# Design review: a minibinder for a DUF3310 protein

The target is a DUF3310 domain-containing protein from Pseudomonadaceae.

Target sequence: MESVIDMVNHPGHYKGKLDPMLAAVRGALVEDVDGINIECFEAMVSMMTIEELRGYLRGNSFKYRWRYQKKAGIQDLEKAGIQDLEKAEWYEKKLLRLERAVREYLLSQERAA

Starting binder: SLKITEEDIEILKMLVKAGQNAKDDPKKHSYLFGMVYGFVGAFIEDDAILIKYKPKLKEAFENGDAERIIELVKKQNKIEEELQ

Co-folded model of the target and the binder:
């Protein structure tokens, strides 16, 4: 319990071996995040491999599109359904930012070689 | 609502089964665990709890134990409901 809070408050304490590509692209993932829980999101990213992170972002997007479908056309749930689409879009944008940052990293490695 | 439904459970079971079928492909297996983790994370909004649960979710996923994953989500949903 305290270790999770420590990861959020002191991310440098969790200096385990981070995927070098993820370390290089981490900034791009948080660049457009407004406000609360940036440190928590960074902690979550630091605990995943790149492949896990790809799946994580897609899994969230899929879940919110699924929930939207369940709410569509139901009178009292239209606002909640639109919010689900907005959440799904957020995760798709994060996945796109991840893939763009990975491409930039790989290109920078080729130029340095 | 953040409560897991029977249709969500069927999706989760399919993802866990896909993970079992991908044991010989480490990249696909890791990707599928990530999908399970993200799918579950949409029902558990407290990121600290989700981080705490990652090892248990990974172990259940590796063992093909979708029921354990479902139990963890339902238990957390009940706790969160009682705190509101």
């Amino acid at each position: 319990m305290e270790s999770v809070i420590d990861m959020v408050n002191h991310p440098g304490h969790y200096k385990g071996k981070l995927d070098p590509m993820l370390a290089a692209v981490r900034g791009a993932l948080v660049e457009d995040v407004d406000g609360i829980n940036i440190e928590c999101f960074e902690a979550m990213v630091s605990m995943m491999t790149i492949e896990e992170l790809r799946g994580y972002l897609r899994g969230n997007s899929f879940k919110y599109r699924w929930r939207y479908q369940k709410k569509a056309g139901i009178q009292d749930l239209e606002k909640a359904g639109i919010q689900d689409l907005e959440k799904a879009e957020w995760y798709e944008k994060k996945l796109l930012r991840l893939e763009r940052a990975v491409r930039e990293y790989l290109l920078s490695q080729e130029r340095a070689a | 609502s953040l409560k897991i439904t029977e249709e969500d459970i069927e999706i989760l079971k399919m993802l866990v089964k896909a993970g079992q079928n991908a044991k010989d492909d480490p990249k696909k297996h890791s990707y599928l665990f990530g999908m399970v983790y993200g799918f579950v994370g949409a029902f558990i909004e407290d990121d600290a709890i989700l981080i705490k649960y990652k090892p248990k979710l990974k172990e259940a996923f590796e063992n093909g134990d979708a029921e354990r994953i479902i139990e963890l989500v339902k238990k957390q949903n009940k706790i969160e409901e009682e705190l509101q």

All structures and binding outcomes here are computed predictions, not experimental measurements.

## 1. Positions 47 and 54

The first variant mutates the binder's third helix: D to L at position 47 and K to Y at position 54. D47 lies against target C40 and M44, while K54 pairs with target E52 and hydrogen-bonds to the backbone of target M47. When you put both into the binder, predicted affinity rises, and this variant becomes the incumbent.

L47 also reaches target F41, and Y54 rests on target M47 while hydrogen-bonding to E52. Leucine plausibly suits this nonpolar patch better than a carboxylate, though neither mutation is tested alone.

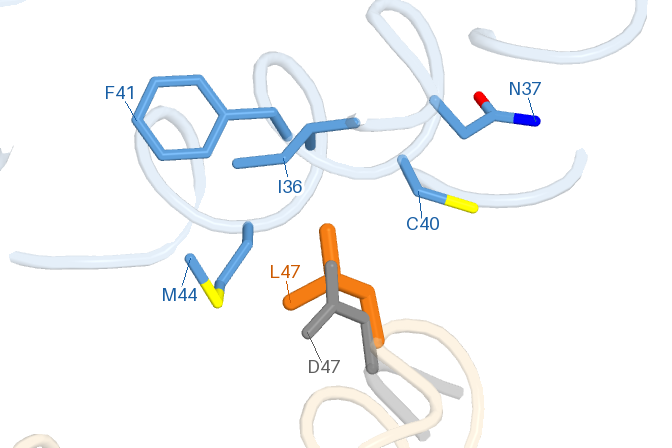
D to L at position 47 near target C40, F41 and M44, with the old side chain gray, the new one orange and target residues blue. Only one of the repeated predictions is pictured each time, with dashes for its possible hydrogen bonds; the text goes by what most predictions agree on, which may be fewer bonds.

## 2. Position 34

The mutation is G to S at position 34, in the second helix, where glycine shares a backbone hydrogen bond with target Y56. Carrying it, the binder is severely impaired in predicted binding relative to the incumbent.

No reliable bound arrangement emerges. The backbones probably approach too closely to accommodate a side chain comfortably.

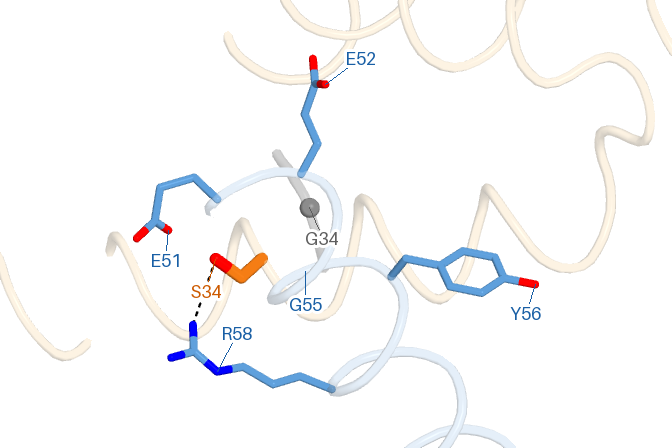
G to S at position 34 near target E52, G55 and Y56.

## 3. Position 38

One turn along, G to N at position 38 replaces a glycine whose backbone hydrogen-bonds to target N60. The change sharply decreases predicted affinity.

The binder cannot be placed with confidence, so crowding by the larger asparagine is only an inference. The incumbent keeps both glycines.

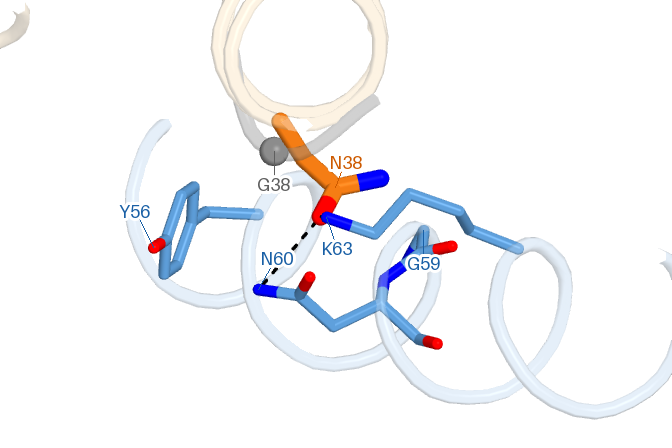
G to N at position 38 beside target Y56, G59, N60 and K63.

## 4. Positions 2, 37 and 58

This variant combines L to S at position 2, Y to R at position 37 and K to T at position 58. L2 touches target R67, Y37 covers target M44, M48 and Y56, and K58 pairs with target E52. With these mutations, the binder is predicted to rank below the incumbent.

S2 hydrogen-bonds to target R67, T58 meets target V4 and V8, and R37 trades the nonpolar cluster for a salt bridge to target E52. Lost aromatic packing is a likely cost, although the effects are not separated.

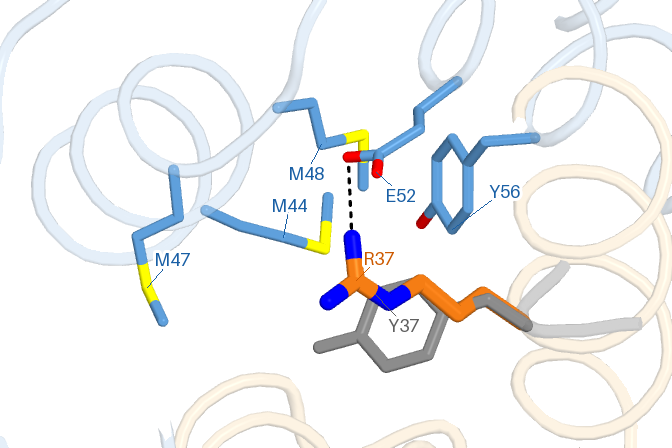
Y to R at position 37 near target M44, M48, E52 and Y56.

## 5. Position 43

F to L at position 43 alters a second-helix residue that leans on target K63. When it is introduced, modelled binding improves, and the mutation is kept.

Leucine touches the same lysine, so the contacts do not explain the gain.

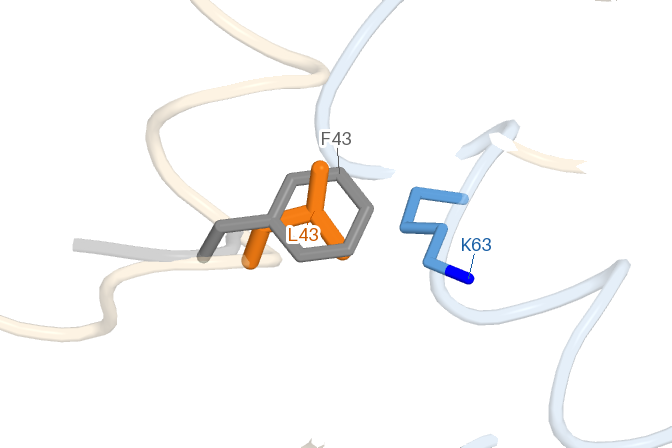
F to L at position 43 beside target K63.

## 6. Position 2

L to E at position 2 changes the loop residue lying against target R67. When you put it into the binder, predicted affinity rises, giving a new incumbent.

E2 keeps that contact and forms salt bridges with target R67 and K71. These attractions apparently outweigh repulsion from nearby target D84.

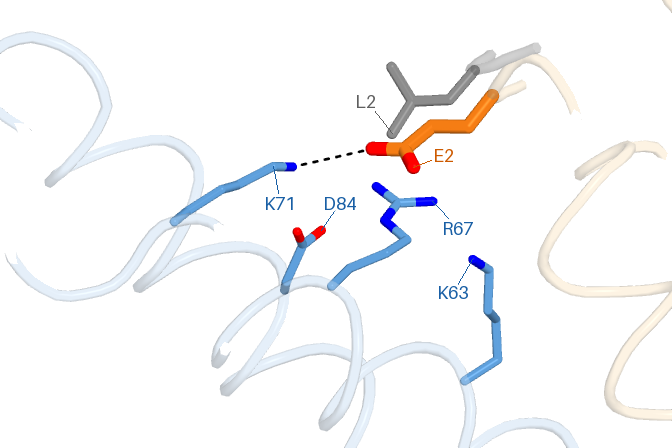
L to E at position 2 among target R67, K71 and D84.

## 7. Position 27

K to P at position 27 replaces a second-helix lysine touching target E51. Carrying proline, the binder is essentially unchanged in predicted binding, and the incumbent stays.

P27 still meets target E51, suggesting that the lysine's charge contributes little.

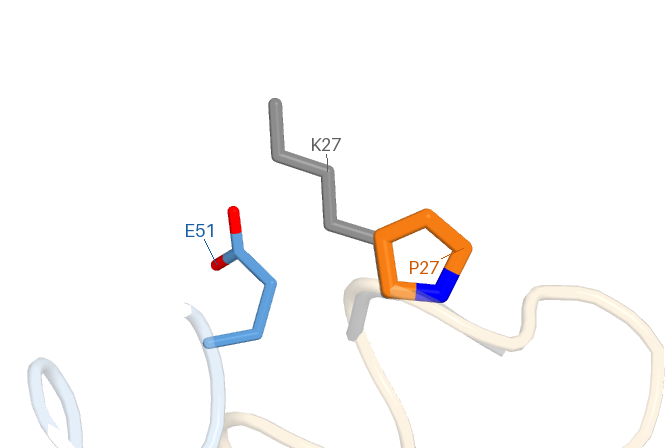
K to P at position 27 beside target E51.

## 8. Positions 35, 44 and 51

The mutations are M to F at position 35, I to L at position 44 and I to V at position 51. M35 contacts target G55 and R58, I44 has no persistent partner, and I51 touches target C40 and M44. Together, the changes increase predicted affinity, and all are carried forward.

F35 retains a backbone hydrogen bond to target G55 and extends its reach to target G59 and F62. V51 sits against target M44 and M47, while L44 stays unengaged. The ring plausibly fills the hollow over the target's glycines, but cannot take sole credit.

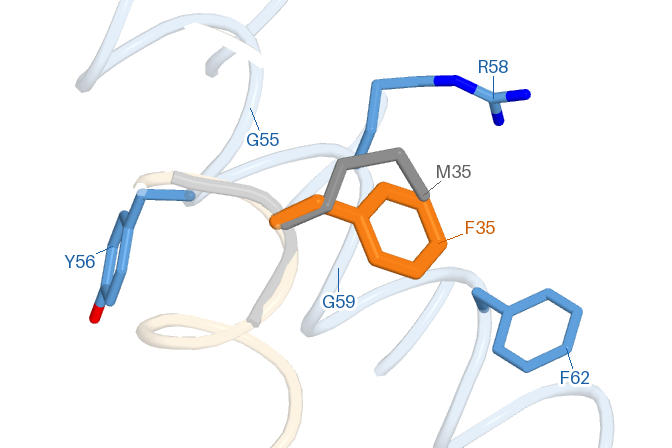
M to F at position 35 near target G55, R58, G59 and F62.

## 9. Position 32

L to D at position 32 affects a second-helix residue without lasting target contact. With it, the binder is predicted to rank alongside the incumbent, which is retained.

Aspartate finds no partner either, which probably explains the tolerance.

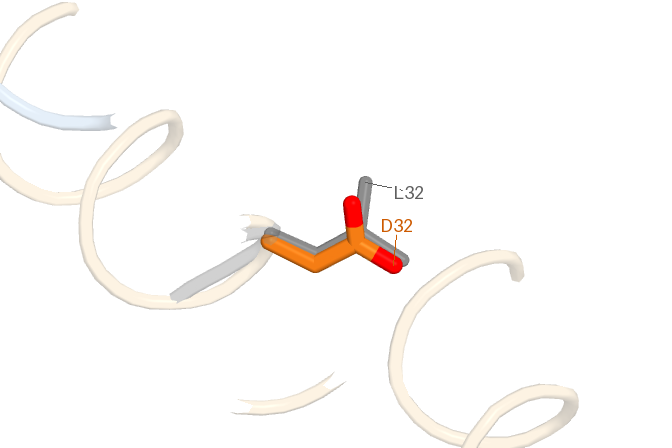
L to D at position 32, with no target residue close enough to draw.

## 10. Positions 30, 35 and 51

This variant carries S to E at position 30, F to Q at position 35 and V to F at position 51. S30 touches target E51, F35 spans target G55, R58, G59 and F62, and V51 meets target M44 and M47. When these mutations enter the incumbent, modelled binding weakens.

E30 hydrogen-bonds to target T49, and F51 adds target V4, M7 and A43, but Q35 keeps only target G55. Losing the ring at position 35 may outweigh the additions, and placing E30 beside target E51 and E52 may also hurt.

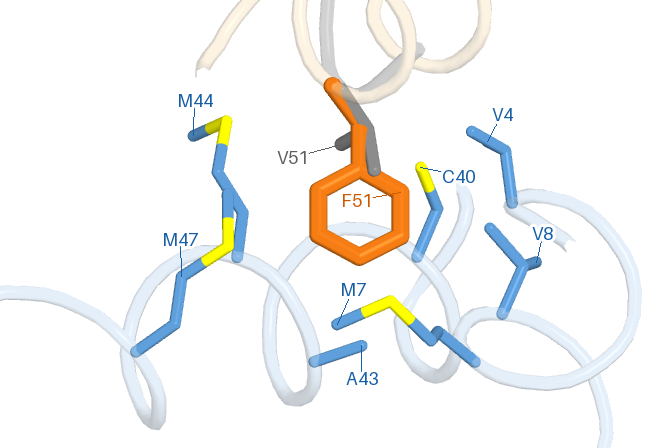
V to F at position 51 among target V4, M7, A43, M44 and M47.

## 11. Positions 34, 48 and 54

G to S at position 34 now accompanies A to G at position 48 and Y to F at position 54. G34 bonds to the backbone of target Y56, A48 grazes target C40, and Y54 hydrogen-bonds to target E52 and the M47 backbone. When you put these into the binder, predicted affinity falls.

S34 is accommodated this time, bonding to the backbone of target E52, but binder F35 loses its backbone bond to target G55. F54 lacks the hydroxyl and loses both hydrogen bonds. Either disturbance could contribute, as could glycine loosening the third helix.

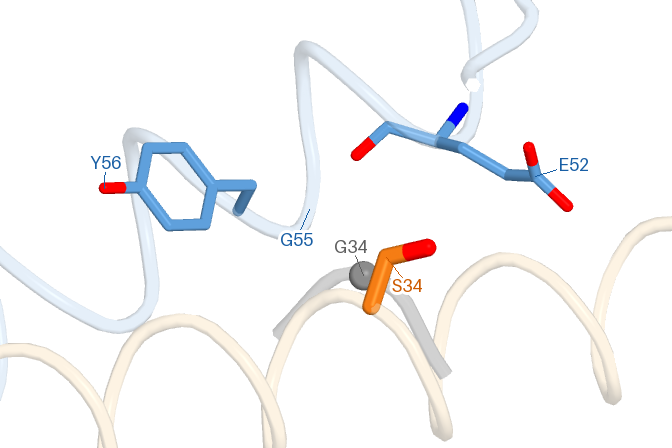
G to S at position 34 beside target E52, G55 and Y56.

## 12. Positions 33 and 35

Here F to I at position 33 joins F to R at position 35. F33 rests on target E52, and F35 covers the patch around target G55 and G59. The paired changes decrease predicted affinity.

I33 preserves its contact, whereas R35 loses target G59, F62 and the backbone bond to G55. It also brings positive charge beside target R58, making position 35 the likelier cause.

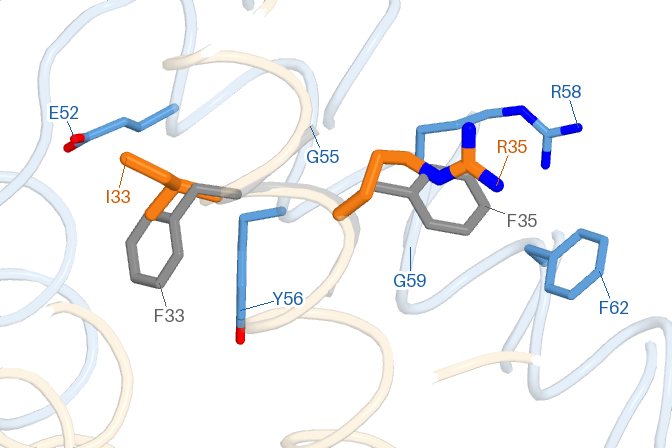
F to R at position 35 and F to I at position 33 near target E52, G55, R58 and F62.

## 13. Position 37

Y to F at position 37 removes the hydroxyl from the ring contacting target M44, M48 and Y56. With it, the binder is expected to rank level with the incumbent, so tyrosine stays.

F37 keeps the same partners, implying that the ring does the work.

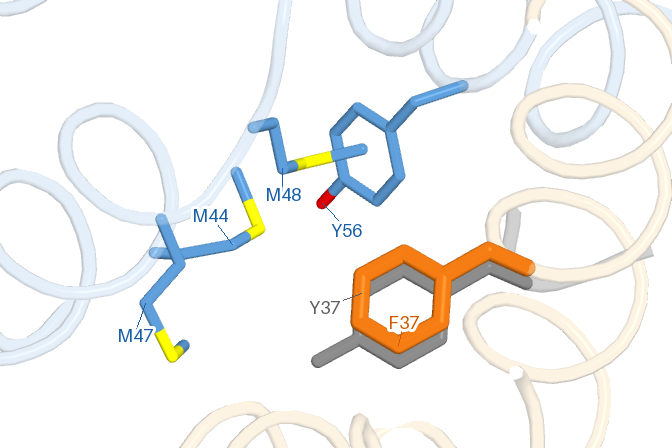
Y to F at position 37 near target M44, M48 and Y56.

## 14. Positions 8 and 27

The mutations are D to V at position 8, in the first helix, and K to Q at position 27. D8 forms a salt bridge with target K63, and K27 touches target E51. When both are introduced, modelled binding is left essentially unchanged, and neither is kept.

V8 meets target W66, and Q27 hydrogen-bonds to target E51. Binder E2 exchanges its salt bridge to target K71 for one to K63, perhaps compensating for the missing aspartate.

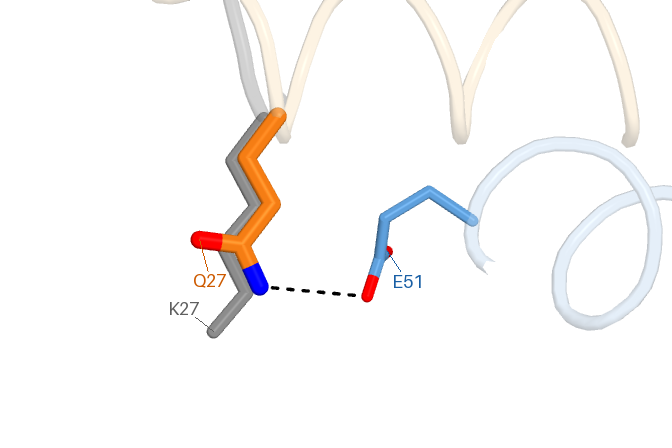
K to Q at position 27 beside target E51.

## 15. Positions 35 and 37

This variant pairs F to L at position 35 with Y to W at position 37. F35 reaches from target G55 to F62, and Y37 lies on target M44, M48 and Y56. When you put both into the binder, predicted affinity falls.

W37 adds target M47, but L35 no longer reaches target G59 or F62. This fits a preference for phenylalanine at position 35, although tryptophan's bulk may also matter.

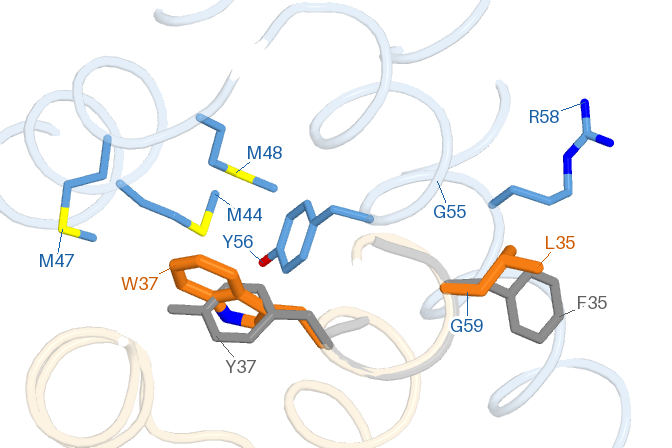
F to L at position 35 and Y to W at position 37 near target M44, M47, G55 and Y56.

## 16. Position 27

K to D at position 27 reverses the charge touching target E51. Carrying it, the binder is about unchanged in predicted binding, and the incumbent stands.

D27 stays against target E51 despite their like charges, possibly because solvent screens them.

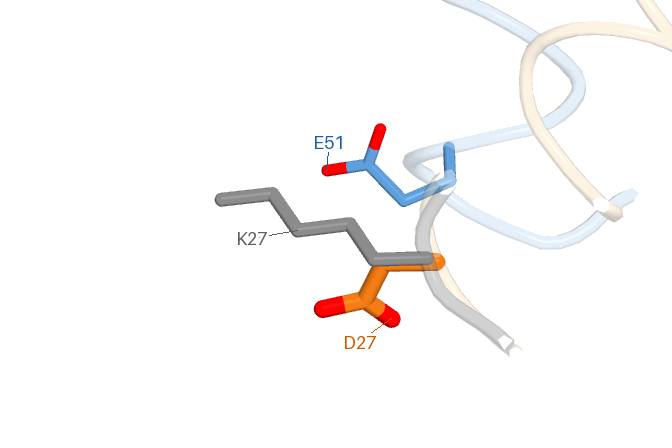
K to D at position 27 beside target E51.

## The resulting design

The best design is variant 8, which ranks far above the start in predicted binding and has a confidently modelled interface. It differs from the start by carrying E2, F35, L43, L44, L47, V51 and Y54.

Final binder: SEKITEEDIEILKMLVKAGQNAKDDPKKHSYLFGFVYGFVGALLEDLAILVKYYPKLKEAFENGDAERIIELVKKQNKIEEELQ

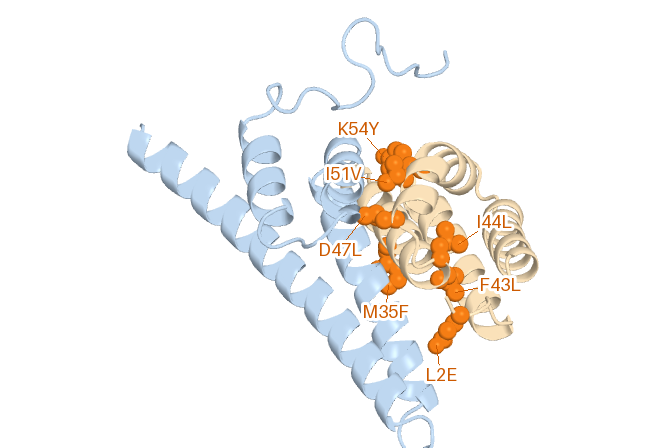
The final complex, with the target pale blue, the binder pale orange and side chains that differ from the start as orange spheres.

## What this target wants

The predictions favor a second helix lying close against the target, with glycine at binder positions 34 and 38. Between them, they favor phenylalanine at 35, over target G55, G59 and F62, and tyrosine or phenylalanine at 37, against target M44, M48 and Y56.

Around that core, the preferred design sets nonpolar L47 and V51 against target C40, F41, M44 and M47, with Y54 and K58 engaging target E52. Leucine is favored over phenylalanine at binder position 43, and glutamate at position 2 complements target R67 and K71. Binder positions 27 and 32 tolerate the substitutions tried.

The predictions argue most strongly against enlarging either glycine. Combined mutations also caution against glutamine, arginine or leucine at binder position 35 and arginine at 37, even when new contacts appear elsewhere.